The target is a TF-B3 domain-containing protein from Trifolium, and the sequence used may cover only one of its domains. The site combines helix and loop residues with an adjoining strand surface, and the binder is an antibody Fv.

Target sequence: MHVPPYFVGDLSDELDDLAYTHDDRFFDLSCEKTLNYFDVSSGYLLLPFDGFGEYAFHQTCTSIKLVDDCGNVWFCSLISVTFPCKHFKIGGQWSRLVAARRLTVGSVITFGAQPDANNETLYLILDP

Starting design: VH: QVQLVQSGAELKKPGASVKLSCKASGYTFTELAISWVKQATGQGLEWIGEIFAGINLVYYNEKFKGRATLTADKSTSTAYMELRSLRSEDSAVYFCARELSAGRLDIWGTGTTVTVSS VL: DIQMTQSPSSLSASVGDRVTITCKASDHVFDDLAWYQQKPGQAPRLLISGASDLATGVPSRFSGSGTGKDYTLTISSLQPEDFATYYCQQSAGYTTTFGGGTKVEIK

Structure prediction before any mutation:
């Protein structure tokens, strides 16, 4: 017999519609990166200091959370590097994110943060 | 099979330089890093640095920055470590090792003995 | 740099014994912890990566555990071929560092 399979505004359907979406304000500071072999294979993601990391991260910060575009949280180390040039390395669960989201060389990722150097979280948009 | 073949033993005087080689085979050289590790006789392991030839990326232990230079030749799949201004405390076995992920050194060369004596 | 304090520096044990080696890190290492075995005159051999993942070809009597700053290598039943020096390694900091080593001697 016909019951709306979800009960009229079906709570199950409403919960299914609560898919995670990033807040636009998470991307006031952003950068785009095409992943190279190092980013995919080494267990670390490299992010530039110039134009992104200099505004996003405190030099003394040693951890960062990554939140992907499905809302999954990944707990990572954050390493400030000055040689050969200033940049940041993100480790820890980054390699698990690469595997889980099937990222490969050539995958394009947009990173979002606030430009106040107090970010505990970095937000990711993973292009299909 | 994956192999790292290292150059032969070196005898040097203080103040000289040495350039060690590490030829990789059995995998795509540009896809993984090569680390260099020092072990003085009867001592522990000390990381010198690493080179990721695929993107020309080099990291150094601060203790060796300024004296060590890591390079690679992609056409021969060979990594090099040059150490300048040698001292007696640089006498050690120097290993190269392939880094598989997150600092994991899964394949090691057999080491090159460097002896610095006056 | 993250300092790795490994203990004990040496131990004597009999074949069949359970052996436990510990490493303490001066800061959180986020699973970026490996264990190596080295016999005299040889290169180190990777045993454990990711704190607990057994490397290919390593006997199941070896196991790794720990989180945060405190990590343990266990040999459940010591064999004659396990007499060696063992090192932990962290790669969560800028400089990769090793523990001071643990020499395992057969009684």
């Amino acid at each position: 017999m016909h019951v709306p399979p979800y009960f009229v505004g079906d709570l199950s359907d409403e919960l299914d519609d609560l898919a995670y979406t990033h807040d636009d304000r998470f991307f006031d500071l952003s950068c785009e990166k095409t992943l190279n072999y190092f980013d995919v294979s080494s267990g670390y993601l490299l992010l530039p200091f110039d134009g992104f990391g200099e505004y996003a991260f405190h030099q003394t910060c040693t951890s960062i959370k990554l939140v992907d575009d499905c809302g999954n949280v990944w707990f990572c180390s954050l390493i400030s590097v000055t040689f050969p040039c200033k940049h940041f390395k993100i480790g820890g669960q980054w390699s698990r994110l690469v595997a889980a989201r099937r990222l490969t060389v050539g995958s394009v990722i947009t990173f979002g943060a606030q430009p106040d150097a107090n970010n505990e979280t970095l937000y990711l948009i993973l292009d299909p | 099979q994956v192999q790292l073949v290292q150059s032969g033993a070196e005898l040097k005087k203080p103040g000289a330089s040495v350039k060690l080689s590490c030829k990789a085979s059995g995998y795509t050289f540009t896809e993984l890093a090569i680390s260099w590790v020092k072990q003085a006789t009867g001592q522990g392991l000390e990381w010198i640095g690493e080179i990721f030839a695929g993107i020309n990326l080099v990291y150094y232990n601060e203790k060796f920055k300024g004296r060590a230079t890591l390079t690679a030749d992609k056409s021969t799949s060979t990594a090099y470590m040059e150490l300048r201004s040698l001292r007696s405390e640089d006498s050690a076995v120097y290993f190269c090792a392939r880094e598989l992920s997150a600092g994991r050194l899964d394949i090691w060369g057999t080491g090159t003995t460097v002896t610095v004596s006056s | 740099d993250i300092q790795m304090t490994q203990s004990p520096s040496s131990l004597s044990a009999s074949v069949g014994d359970r052996v436990t080696i510990t490493c303490k890190a001066s800061d959180h290492v986020f699973d970026d912890l490996a264990w190596y075995q080295q016999k005299p005159g040889q290169a180190p051999r990777l045993l454990i990566s990711g704190a607990s993942d057994l490397a290919t070809g390593v006997p199941s009597r070896f196991s790794g555990s720990g989180t945060g700053k405190d990590y343990t290598l266990t040999i459940s039943s010591l064999q004659p071929e396990d007499f060696a020096t063992y090192y932990c390694q962290q790669s969560a900091g800028y400089t990769t560092t090793f523990g001071g080593g643990t020499k395992v001697e057969i009684k």

Numbering is sequential along each chain and follows no antibody scheme. Binder residues carry VH or VL, and unprefixed residues belong to the target. At the start, VH covers the helical residues Y37, F38 and S42 and reaches V81, F83, H87 and K89, while VL meets Y44, V81 and a strand patch at S63, C76 and S77. All structures and binding outcomes here are predictions from a modelled interface, not measurements.

Trial 1 combines VH Y59F with VL S91L. The tyrosine, in CDR-H2, lies against F38, V81, H87 and K89 and hydrogen-bonds to H87, while the backbone of the CDR-L3 serine bonds to Y44. Computed binding goes down relative to the start. The Fv adopts a different pose, with VH F59 against P5, R96 and A99 and VL L91 making no lasting contact. Either the missing hydroxyl or the bulkier leucine could disfavor the original arrangement.

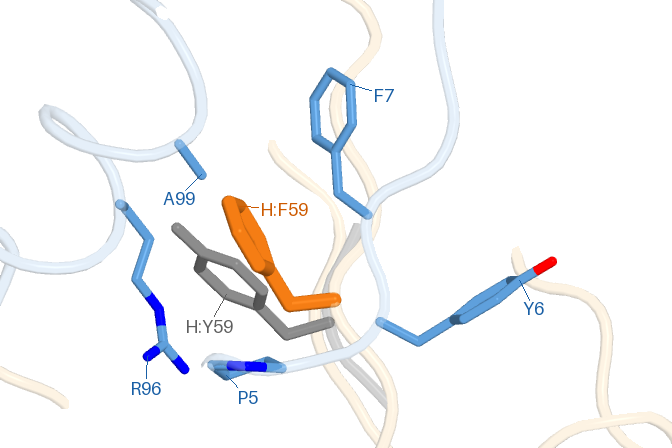
VH Y59F near P5, R96 and A99, with the old binder laid onto the new pose, the old side chain in gray, the new one in orange and target residues in blue. In every panel, a dashed line is a polar contact in that particular model; a bond that most other predictions lack is treated as absent in the text.

Trial 2, VH Y59M/A102S, replaces the same tyrosine and a CDR-H3 alanine whose backbone bonds to that of S42. The modelled interface deteriorates sharply. VH S102 keeps the backbone bond, but VH M59 contacts only V81 and K89, and VH L57 leaves P84. Loss of the ring and its bond to H87 is the likelier cause.

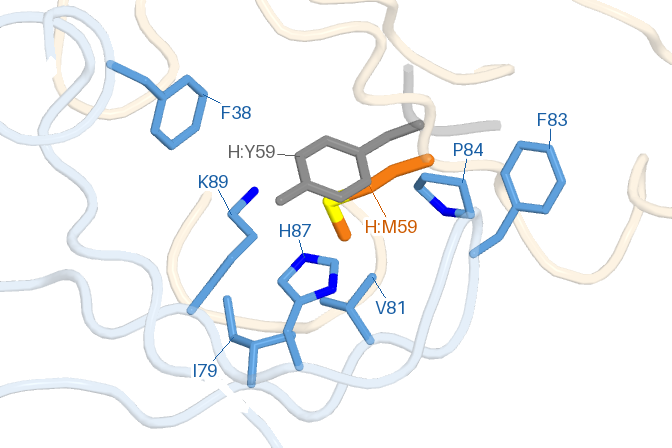
VH Y59M among F38, V81, H87 and K89.

Trial 3, VH T30V/S101N, alters a CDR-H1 threonine that grazes Y37 and a CDR-H3 serine that grazes S41, S42 and G43. Computed binding is essentially unchanged, so the starting design remains the current lead. VH V30 is still peripheral, and VH N101 gains a hydrogen bond to S95, which may only repay the cost of displacing water.

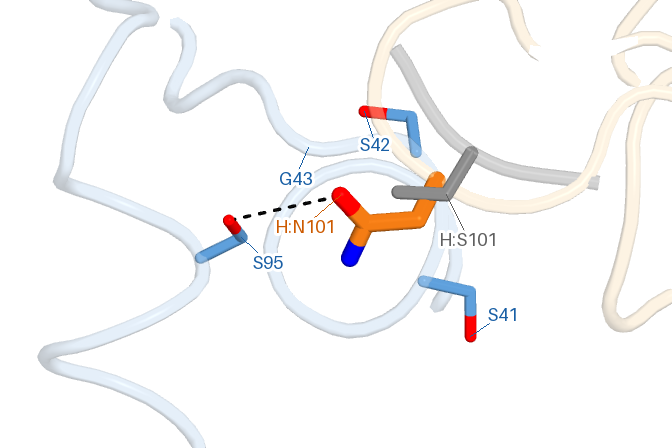
VH S101N beside S41, S42, G43 and S95.

Trial 4 makes VL S91G/T96W in CDR-L3, where the serine bonds to Y44 through its backbone and the threonine has no persistent contact. The pair is predicted to stabilize the complex and is carried forward. VL G91 retains the backbone bond, and VL W96 both rests against Y44 and hydrogen-bonds to it. VH E31 gains bonds to Y37 and S41, and the CDR-H3 backbone gains one to S41, while the contacts of VH L57 with P84, VH Y60 with F83 and VH A102 with S42 lapse. The indole plausibly helps bury Y44, with glycine making room, although neither edit is tested alone.

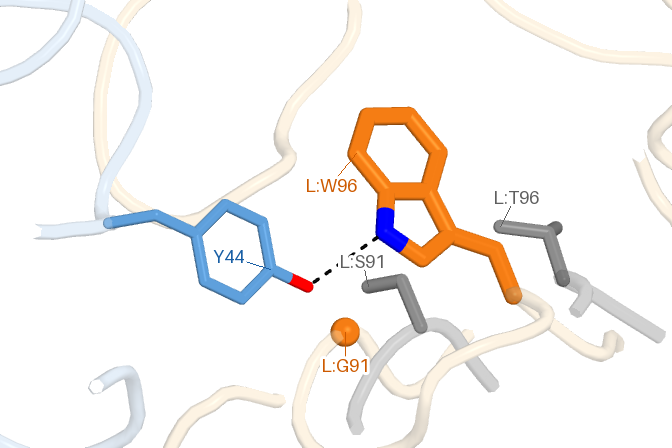
VL S91G/T96W around Y44.

Trial 5 pairs VH G103T with VL F30H. The CDR-H3 glycine shares a backbone bond with S42, and the CDR-L1 phenylalanine covers S63, F75, C76, S77 and G92. The variant is a poorer predicted binder than the current lead. VH T103 loses steady contact, while VL H30 bonds to S63 and stays on the strand patch, leaving G92 to VL D32. A branched residue may distort the loop, or histidine may cover the patch less well.

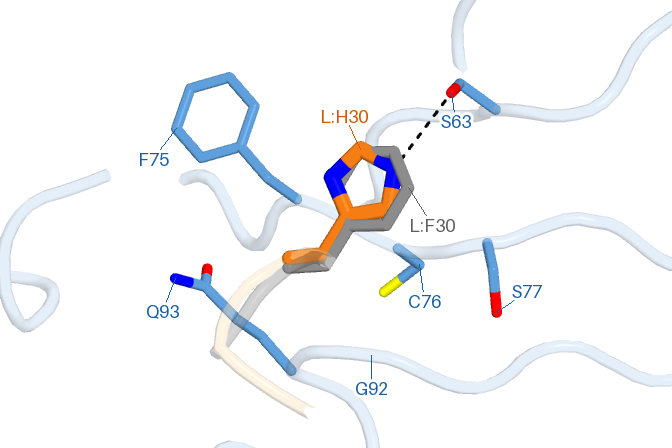
VL F30H against S63, F75, C76 and S77.

Trial 6 joins VL F30Y, at that same patch, to VH E31S, whose CDR-H1 glutamate contacts Y37 and bonds to both Y37 and S41. The modelled interface deteriorates. VH S31 keeps the Y37 packing and the backbone bond to S41 but loses the Y37 hydrogen bond, and VL Y30 no longer meets G92. Serine may be too short, and the added tyrosine hydroxyl finds no evident partner.

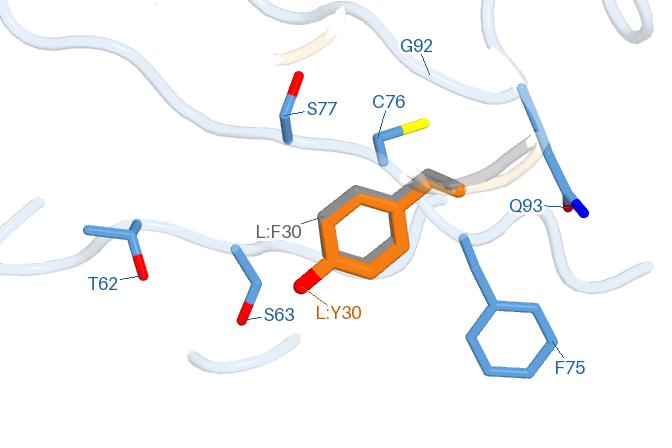
VL F30Y with S63, F75, C76, S77 and G92.

Trial 7, VH L57V/Y59E, changes a CDR-H2 leucine resting on F38 and the tyrosine engaging H87 and K89. Computed binding falls steeply. The Fv cannot be placed reliably, so no new contacts can be assigned. A carboxylate is probably a poor substitute for a ring on this partly hydrophobic surface, even with K89 nearby.

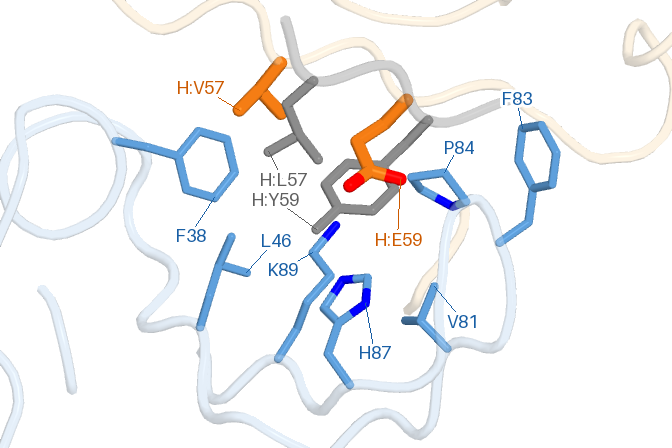
VH L57V/Y59E with F38, V81, H87 and K89.

Trial 8 combines VH L100T, at a CDR-H3 leucine that brushes S41, with VL D53N, at a CDR-L2 aspartate lacking a regular partner. Predicted binding holds about level, and neither edit is kept. The new residues are as peripheral as the old, which may explain the tolerance, although VL F30 loses G92.

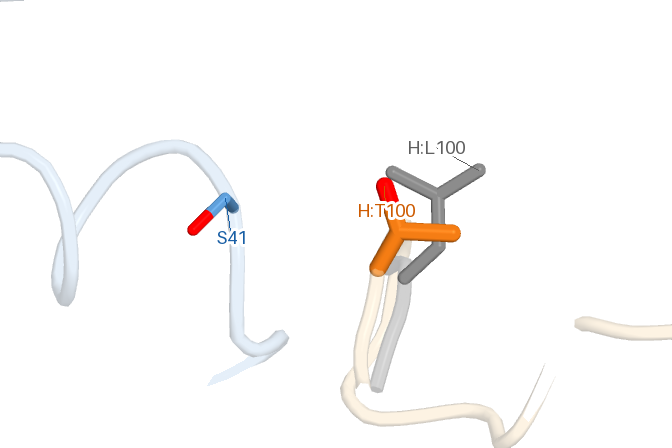
VH L100T next to S41.

Trial 9 applies VH L57V with VL Y94H. The leucine touches F38, and the CDR-L3 tyrosine lies over I79 and V81. These edits are predicted to destabilize the complex. VH V57 still reaches F38, while VL H94 keeps V81 and bonds to K89 but gives up I79, and several bonds rearrange elsewhere. The new polar contacts may not offset the reduced hydrophobic cover. Because a pose survives here with VH L57V, VH Y59E is the stronger suspect in trial 7.

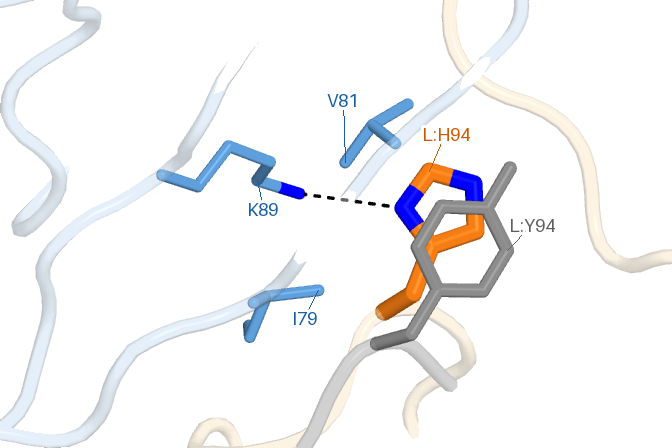
VL Y94H beside I79, V81 and K89.

Trial 10, VH L32N/R104I, replaces a CDR-H1 leucine that skims S41 and a CDR-H3 arginine with no stable target contact. The result is a much poorer predicted binder. Neither new residue engages the target. VH E31 and VH S101 lose their bonds to S41, and VL D31 its bond to Q93, while contacts form with S42, Y44 and G92. An indirect effect on loop shape seems likely.

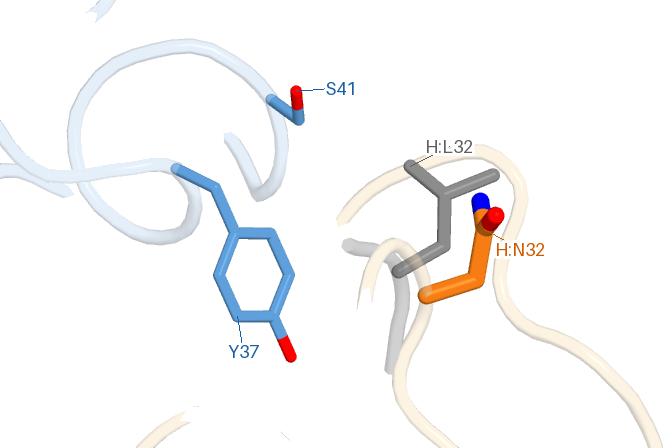
VH L32N near Y37 and S41.

Trial 11, VH F52Y/L57F, enlarges two CDR-H2 residues that lie against F38, the first also touching Y37. The modelled interface deteriorates severely, and no dependable pose emerges. Crowding around F38 is a possible reason, but there are no contacts to confirm it.

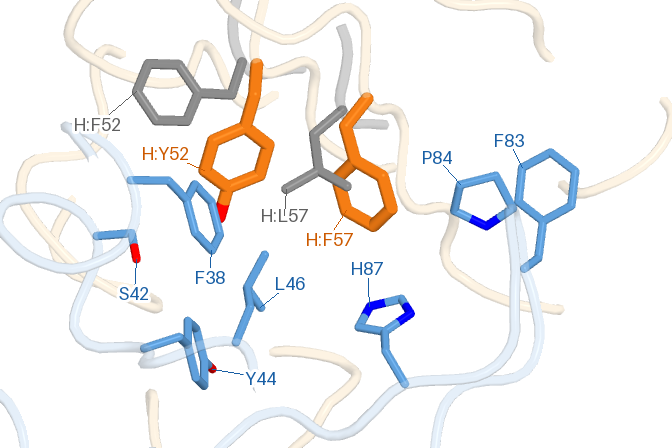
VH F52Y/L57F laid onto the earlier design's pose, near F38, S42, Y44 and P84.

Trial 12 makes VH E99Q/L100F in CDR-H3, where the glutamate has no consistent contact and the leucine only brushes S41. Computed binding goes up, and this variant becomes the current lead. VH Q99 bonds to the S42 backbone, VH F100 remains marginal, and VL F30 loses G92. An amide can donate a hydrogen bond where a carboxylate cannot, which may explain the gain, though the phenylalanine could also support the loop.

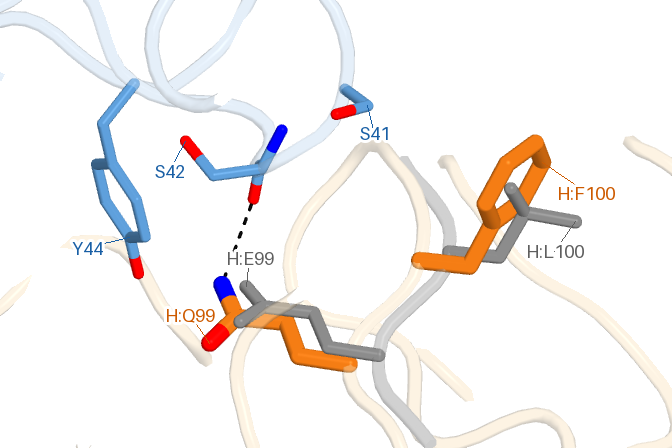
VH E99Q/L100F alongside S41, S42 and Y44.

Trial 13, VH F52V/R104A, shortens the phenylalanine on Y37 and F38 and the arginine that lacks a target partner. The modelled interface improves, and both edits are retained. VH V52 touches only F38. Hydrogen bonds form from VH A102 to S42, VH G103 to Y44 and VL D32 to G92, while VH L57 leaves F38, VL F30 leaves F75 and VH Q99 loses its S42 bond. Smaller side chains may let the loops settle differently. Since the arginine is dispensable here, the setback in trial 10 more likely reflects VH L32N or the introduced isoleucine.

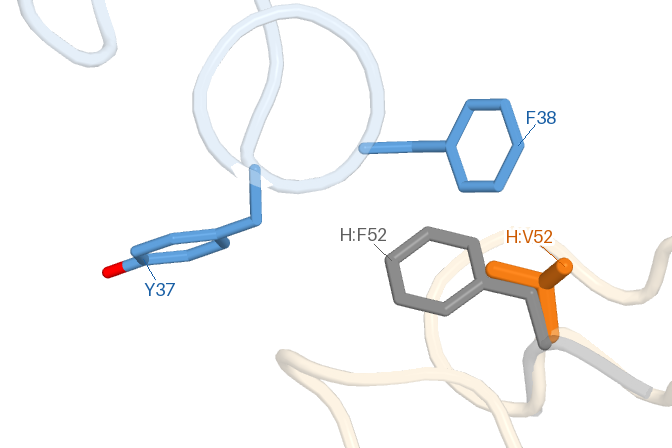
VH F52V facing Y37 and F38.

Trial 14, VH L32V/Y59L, changes the leucine bordering S41 and the tyrosine that contacts V81, H87 and K89 and bonds to H87. The edits are predicted to destabilize the complex strongly and are discarded. VH V32 has no steady contact, and VH L59 only grazes its neighbors. VH L57 shifts from P84 to F38 and VH Q99 regains its S42 bond, but a salt bridge between VL D53 and R96 disappears. Leucine probably cannot replace the tyrosine's ring and hydroxyl, though VH L32V may contribute.

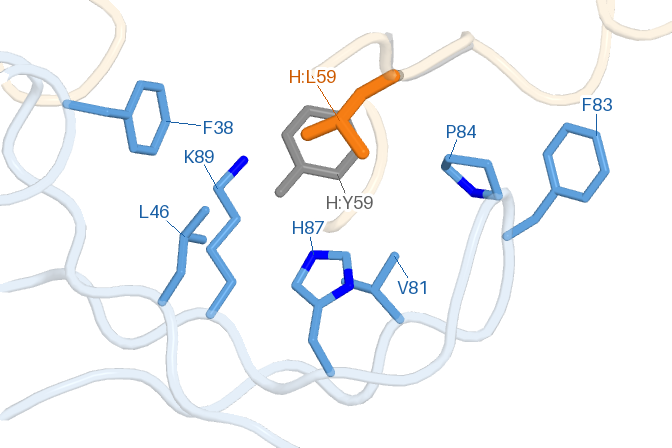
VH Y59L among V81, F83, H87 and K89.

The best design overall comes from trial 13 and carries VH F52V/E99Q/L100F/R104A with VL S91G/T96W. It is a far better predicted binder than the start, and its interface is modelled with confidence.

Final design: VH: QVQLVQSGAELKKPGASVKLSCKASGYTFTELAISWVKQATGQGLEWIGEIVAGINLVYYNEKFKGRATLTADKSTSTAYMELRSLRSEDSAVYFCARQFSAGALDIWGTGTTVTVSS VL: DIQMTQSPSSLSASVGDRVTITCKASDHVFDDLAWYQQKPGQAPRLLISGASDLATGVPSRFSGSGTGKDYTLTISSLQPEDFATYYCQQGAGYTWTFGGGTKVEIK

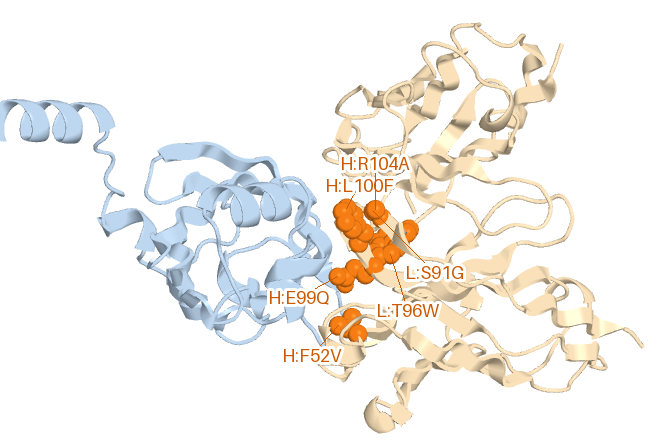
The final complex, with the target in pale blue, the binder in pale orange and side chains that differ from the start as orange spheres.

Against this target, the predictions favor aromatic side chains at VH Y59, which covers V81, H87 and K89 and bonds to H87, at VL W96 on Y44, at VL Y94 over I79 and V81, and at VL F30 on S63, C76 and S77. Compact hydrophobic residues, VH V52 and VH I55, suit F38. Small residues at VH A102, VH G103 and VL G91 present backbone to S42 and Y44, with neutral VH Q99 against S42. Acidic residues complete the interface, with VH E31 bonding to Y37, VL D32 to the G92 backbone and VL D53 pairing with R96. Because every edit was made in a pair, these individual preferences remain inferences. The models disfavor replacing VH Y59 or VH L32, enlarging VH positions 52 and 57 together, and trading hydrophobic cover of the strands for an extra hydrogen bond.